The target is an IrrE N-terminal-like domain-containing protein from Lactobacillaceae, or possibly one domain of it. Its binding site spans strands, neighbouring loops and a bit of helix, mixing charged side chains with aromatic and aliphatic ones.

Target sequence: MIYEQAEEACDYLLEKAQEYHIDVKWKHFSPYTPPGSSYEYHRVVMNLDWHNPKEFVFQLAHEISHVIHGDKGDVYYYHACFTGKESVEYKANVGAVKLLIPFYCQDTDIQCVNSANFMQAFHVPHYLSSVVSEEIKEYYAK

The binder is a helical minibinder of 64 residues, starting from: QLTFKELVDEIVEEAEEELGIELTEDDLDTIFQLIIEAKSKGEYSDDVEEEVKRFKEVYKKRNQ

Every structure and outcome here is a computer prediction, untested at the bench. Each mutant is built from the best design so far and compared with it. All swaps are in the binder, and target residues are always labelled as such.

## Mutant 1: K5R and D29H

Problem: K5 rests against target E40 and Y41. D29 lies along target K25 and K27 and forms a salt bridge with target R43. What happens with K5R and D29H?

Solution: The pair is predicted to be deleterious, and the model cannot place the binder confidently. Removing an acid from a basic patch may hurt, but either swap could be responsible.

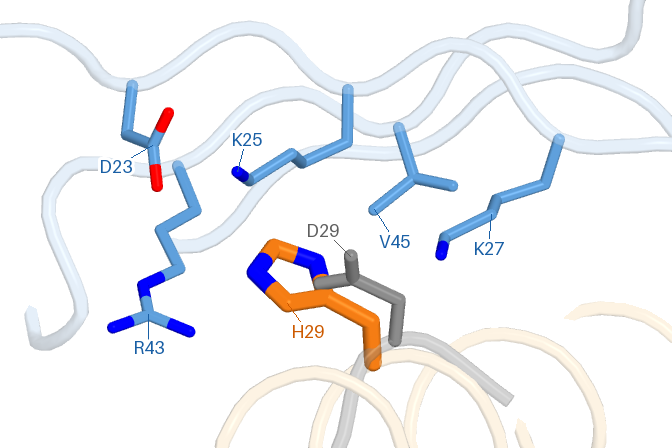
D29H near target K25, K27 and R43, with the old side chain gray, the new one orange and target residues blue. These views use one predicted model apiece and draw its polar contacts as dashes; the description keeps to bonds found in a majority of the models.

## Mutant 2: F32N

Problem: F32, on the second helix, sits against target S38, Y41, R43 and V45. How does F32N fare?

Solution: It is predicted to bind worse, with no reliable pose. A small, polar asparagine probably cannot cover the surface that the ring does.

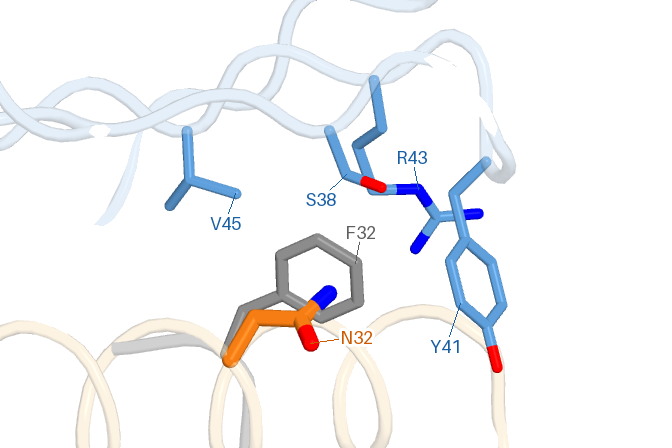
F32N laid onto the earlier pose, with target S38, Y41, R43 and V45.

## Mutant 3: Q33L

Problem: Q33 touches target F29 and V45. What does Q33L do?

Solution: It is predicted to bind far better, and the swap is carried forward. L33 keeps those neighbours and adds target K27 and T33. Leucine likely suits this greasy patch better than a polar amide does. Elsewhere, T30 gains a hydrogen bond to target K27, and F4 a backbone hydrogen bond to target G73.

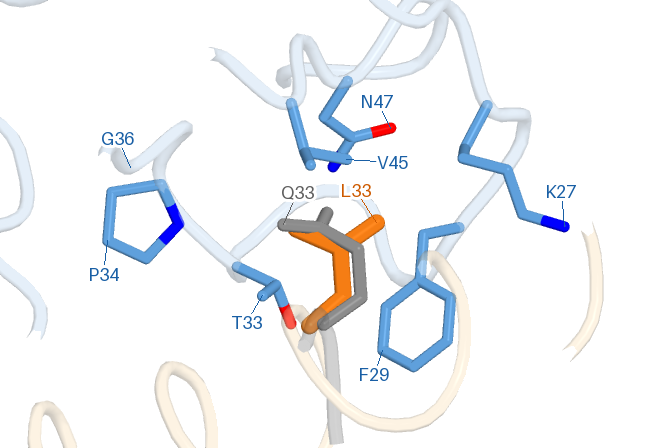
Q33L among target K27, F29, T33 and V45.

## Mutant 4: E22K and E25D

Problem: E22, in a loop, has no lasting target contact, while E25 pairs with target R43. Do E22K and E25D change anything?

Solution: Together they are predicted to be neutral, and neither is kept. K22 stays off the target. D25 forms salt bridges with target K25 and R43 but also sits near the acidic target D23, which may offset the gain.

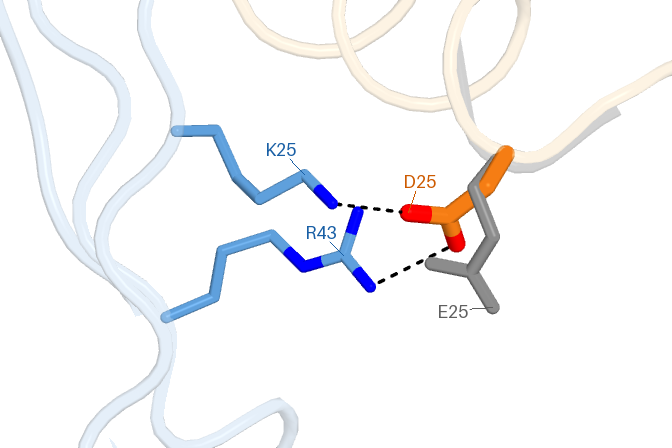
E25D beside target K25 and R43.

## Mutant 5: I36M and R62A

Problem: I36 nestles against target P34, G36, V75 and Y77. R62 lies near the like-charged target K27. What comes of I36M with R62A?

Solution: The mutant is much less likely to bind, by the model. M36 loses target P34 and Y77, and A62 makes no steady contact. Branched isoleucine may fit between these loops better than methionine, though the swaps are not tested separately.

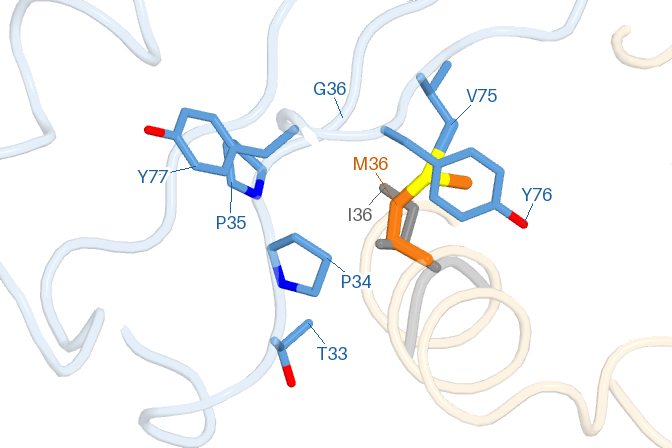
I36M with target P34, G36, V75 and Y77.

## Mutant 6: D26K and S40F

Problem: D26 makes a salt bridge and a backbone hydrogen bond with target K27. S40 tucks against target P34 and Y77. What about D26K plus S40F?

Solution: The prediction is strongly deleterious, and the binder's position becomes uncertain. Lysine could repel target K27, and phenylalanine could crowd the spot serine occupies.

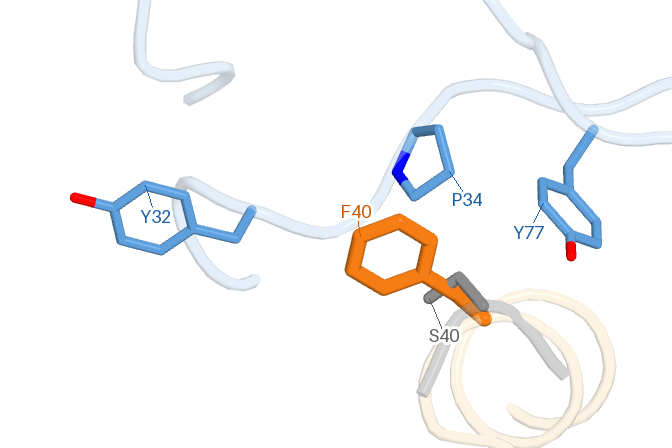
S40F near target Y32, P34 and Y77.

## Mutant 7: F4Y and L28F

Problem: F4, on the first helix, lies among target S38, Y41, D74 and V75. L28 leans on target Y41. What is the effect of F4Y and L28F?

Solution: This mutant is predicted to bind far worse. Y4 only grazes target V75 and loses the backbone bond to target G73. F28 touches target Y41 and R43, while F32 loses target Y41. Either enlarged side chain might upset the packing around that tyrosine.

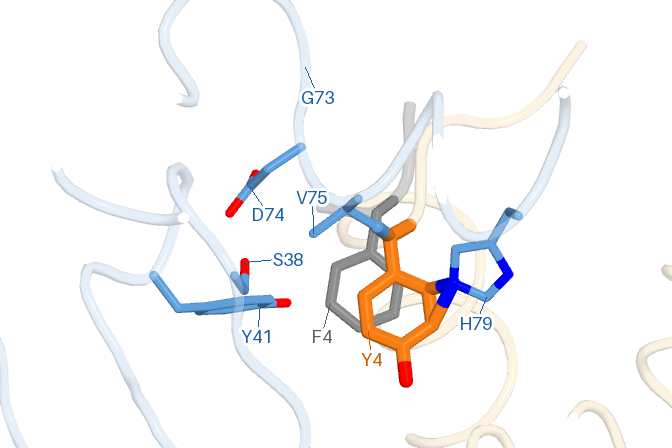
F4Y with target S38, Y41, G73, D74 and V75.

## Mutant 8: E25D and D29N

Problem: E25 and D29 both form salt bridges with target R43, and D29 also touches target K25, K27 and V45. How do E25D and D29N do together?

Solution: They are predicted to be beneficial, and both join Q33L in the best design so far. D25 pairs with target K25 and R43. N29 keeps the old packing and hydrogen-bonds to target R43, so position 29 evidently needs no charge here. E25D was neutral alongside E22K, so the gain may come from D29N or from the combination.

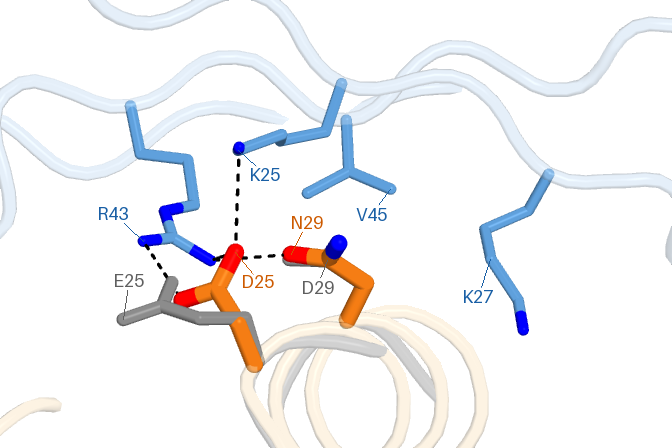
D29N and E25D facing target K25, K27, R43 and V45.

## Mutant 9: F32Y

Problem: F32 still contacts target S38, Y41, R43 and V45. What does the added hydroxyl of F32Y do?

Solution: The model finds binding much less likely and settles on no trustworthy pose. The hydroxyl may lack room or a partner. Taken with F32N, this suggests a site that wants a nonpolar ring.

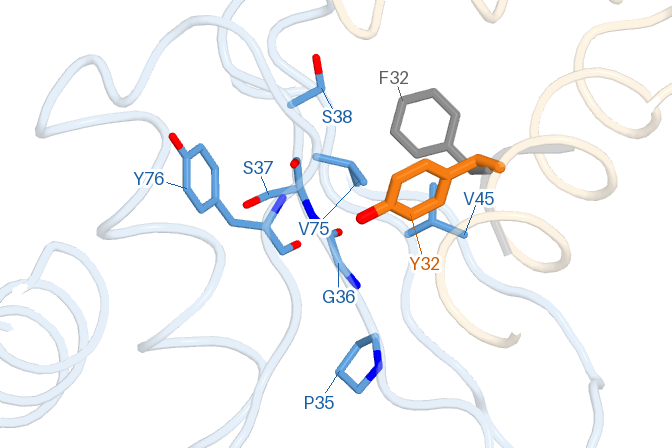
F32Y laid onto the earlier pose, near target G36, S37, S38, V45 and V75.

## Mutant 10: K56I

Problem: K56, on the third helix, has no regular contact with the target. Does K56I matter?

Solution: It is predicted to be neutral and is left behind. I56 also stays clear of the interface, which likely explains the indifference.

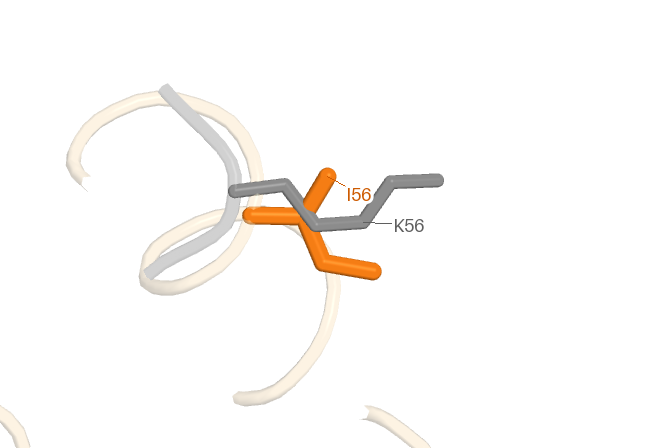
K56I, with no target residue close enough to draw.

## Mutant 11: E10R

Problem: E10 is on the first helix, without a steady target partner. What follows from the charge reversal E10R?

Solution: Predicted binding is about the same, and the swap is not kept. R10 finds no partner either, and T3 loses its contact with target G73 at no apparent cost.

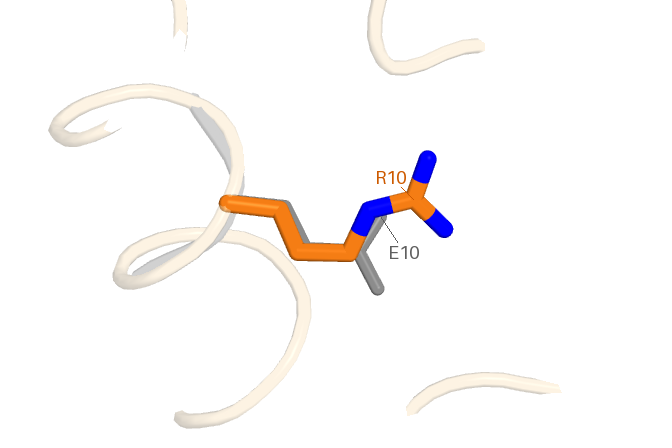
E10R, with no target residue within drawing range.

## Mutant 12: F4D

Problem: F4 packs among target S38, Y41, D74 and V75, and its backbone bonds to target G73. How does F4D compare?

Solution: The swap is predicted to be highly deleterious. D4 keeps the backbone bond and adds a hydrogen bond to the backbone of target V75, but loses target S38 and Y41. K39 also loses its salt bridge to target D74. Lost ring packing, plus an acid placed beside target D74, probably outweighs the new bond.

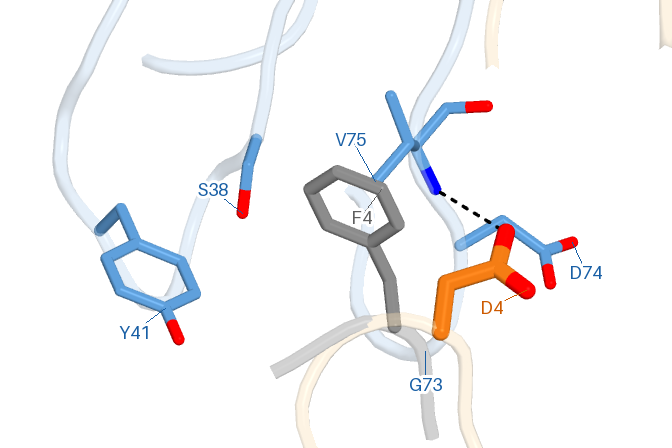
F4D near target S38, Y41, G73, D74 and V75.

## Mutant 13: V8M and R62E

Problem: V8 touches target Y41, while R62 now has no steady contact. Where do V8M and R62E lead?

Solution: The model rates them neutral, so neither stays. M8 still touches target Y41, and E62 remains unpaired. D9, L28 and F32 all lose that tyrosine, but F32 picks up target G36, S37 and V75, which may compensate.

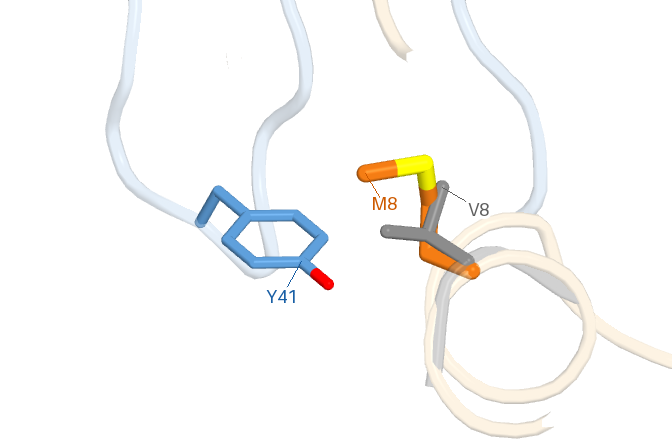
V8M beside target Y41.

## Mutant 14: L33K

Problem: L33 sits against target K27, F29, T33 and V45. What happens with L33K?

Solution: It is predicted to bind far worse, with no dependable placement. Lysine would bring a positive charge onto a greasy patch next to target K27. As with glutamine, a polar tip seems to suit it less than leucine.

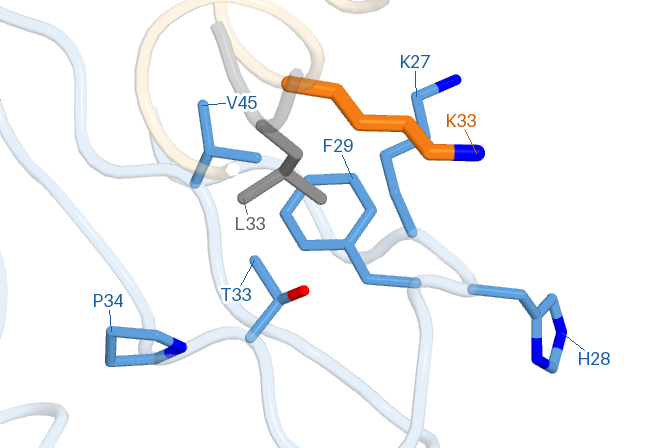
L33K among target K27, F29, T33 and V45.

## Mutant 15: S40A

Problem: S40 meets target P34 and Y77. What does removing its hydroxyl with S40A do?

Solution: Predicted binding holds steady, and serine stays. A40 touches the same residues, suggesting that a small side chain is enough.

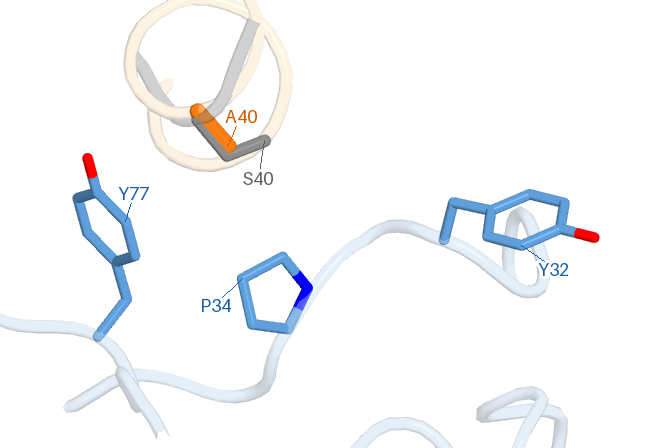
S40A with target Y32, P34 and Y77.

## Mutant 16: F4I

Problem: The F4 ring contacts target S38, Y41, D74 and V75. How does the aliphatic swap F4I fare?

Solution: Binding is much less likely, by the model. I4 touches target E40, D74 and V75, but loses target S38 and Y41 and the backbone bond to target G73. Hydrophobicity alone seems insufficient: every replacement tried here loses touch with target S38 and Y41, pointing to phenylalanine's shape.

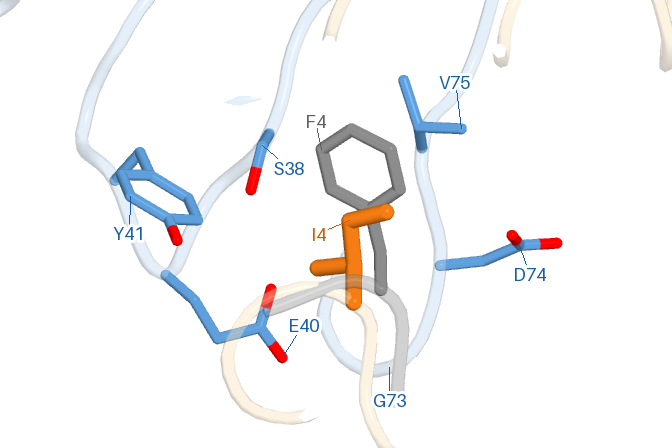
F4I with target S38, E40, Y41, D74 and V75.

## Mutant 17: D25N

Problem: D25 forms salt bridges with target K25 and R43. What is the result of D25N?

Solution: It is predicted to be deleterious. N25 retains only a hydrogen bond to target R43. The shape is nearly unchanged, so the missing negative charge is the likely cause.

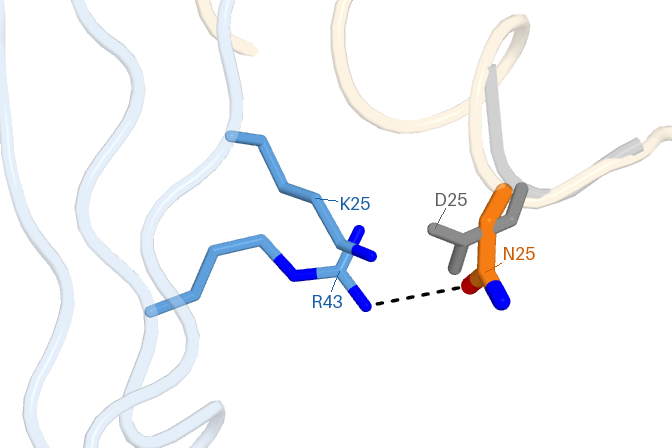
D25N beside target K25 and R43.

## Mutant 18: D9W

Problem: D9 hydrogen-bonds to target Y41. What does D9W bring?

Solution: Binding is predicted to be far worse, and no convincing pose emerges. Mutant 13 lost this hydrogen bond without a net penalty, so tryptophan's bulk may be the larger problem.

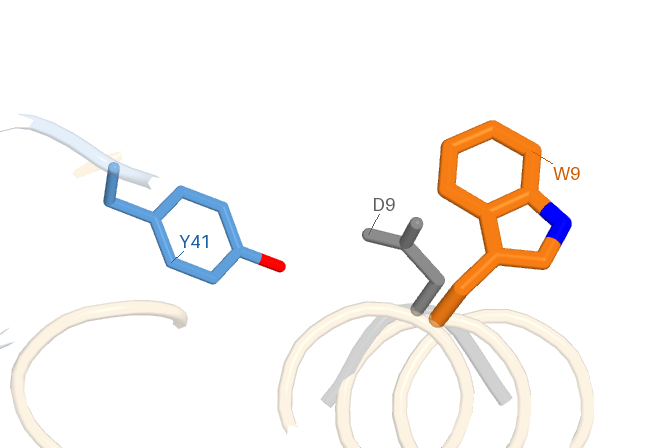
D9W near target Y41.

## Mutant 19: L28Q

Problem: L28 rests on target Y41. How does L28Q turn out?

Solution: It is predicted to be strongly deleterious. Q28 still touches target Y41 and even adds a hydrogen bond to target R43, so the contacts do not explain the drop. Partly burying a polar amide could be costly.

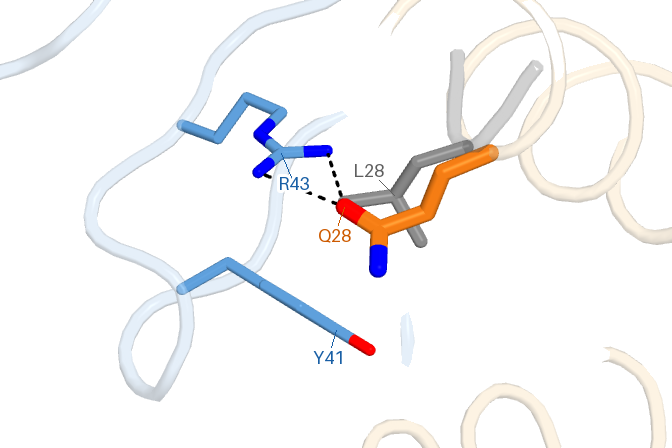
Q28 of the L28Q swap beside target Y41 and R43.

## What the target wants

The best design overall is mutant 8, carrying E25D, D29N and Q33L. It is predicted to bind far better than the start, with a confidently modelled interface.

Final sequence: QLTFKELVDEIVEEAEEELGIELTDDDLNTIFLLIIEAKSKGEYSDDVEEEVKRFKEVYKKRNQ

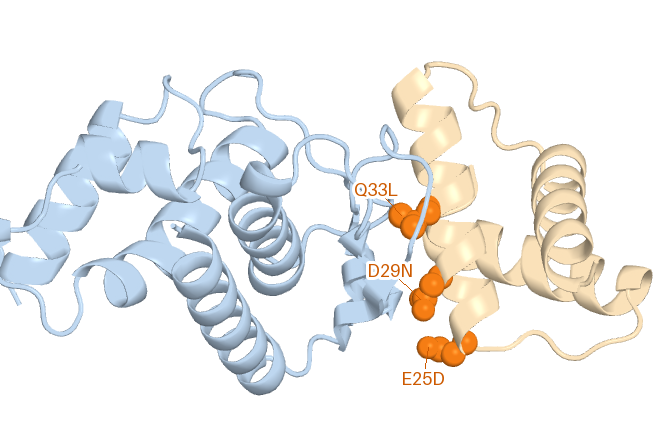
The final complex, with the target pale blue, the binder pale orange and the side chains changed from the start as orange spheres.

The predictions favor a nonpolar core on the binder: phenylalanines at 4 and 32 and leucine at 28 around target Y41, and leucine at 33 against target F29 and V45. Isoleucine at 36 and a small residue at 40 appear to suit the loops bearing target P34 and Y77, though the evidence against alternatives comes from double swaps.

Facing target K25, K27 and R43, the model favors an acid at binder position 25, and its best design pairs that with asparagine at 29 and aspartate at 26. Binder positions 10, 22, 56 and 62 look tolerant of change.

The predictions argue against polar or charged side chains in the core, even when they add a hydrogen bond. They also disfavor replacing either phenylalanine, putting tryptophan at 9 and, less certainly, pointing positive charge at the target's basic patch.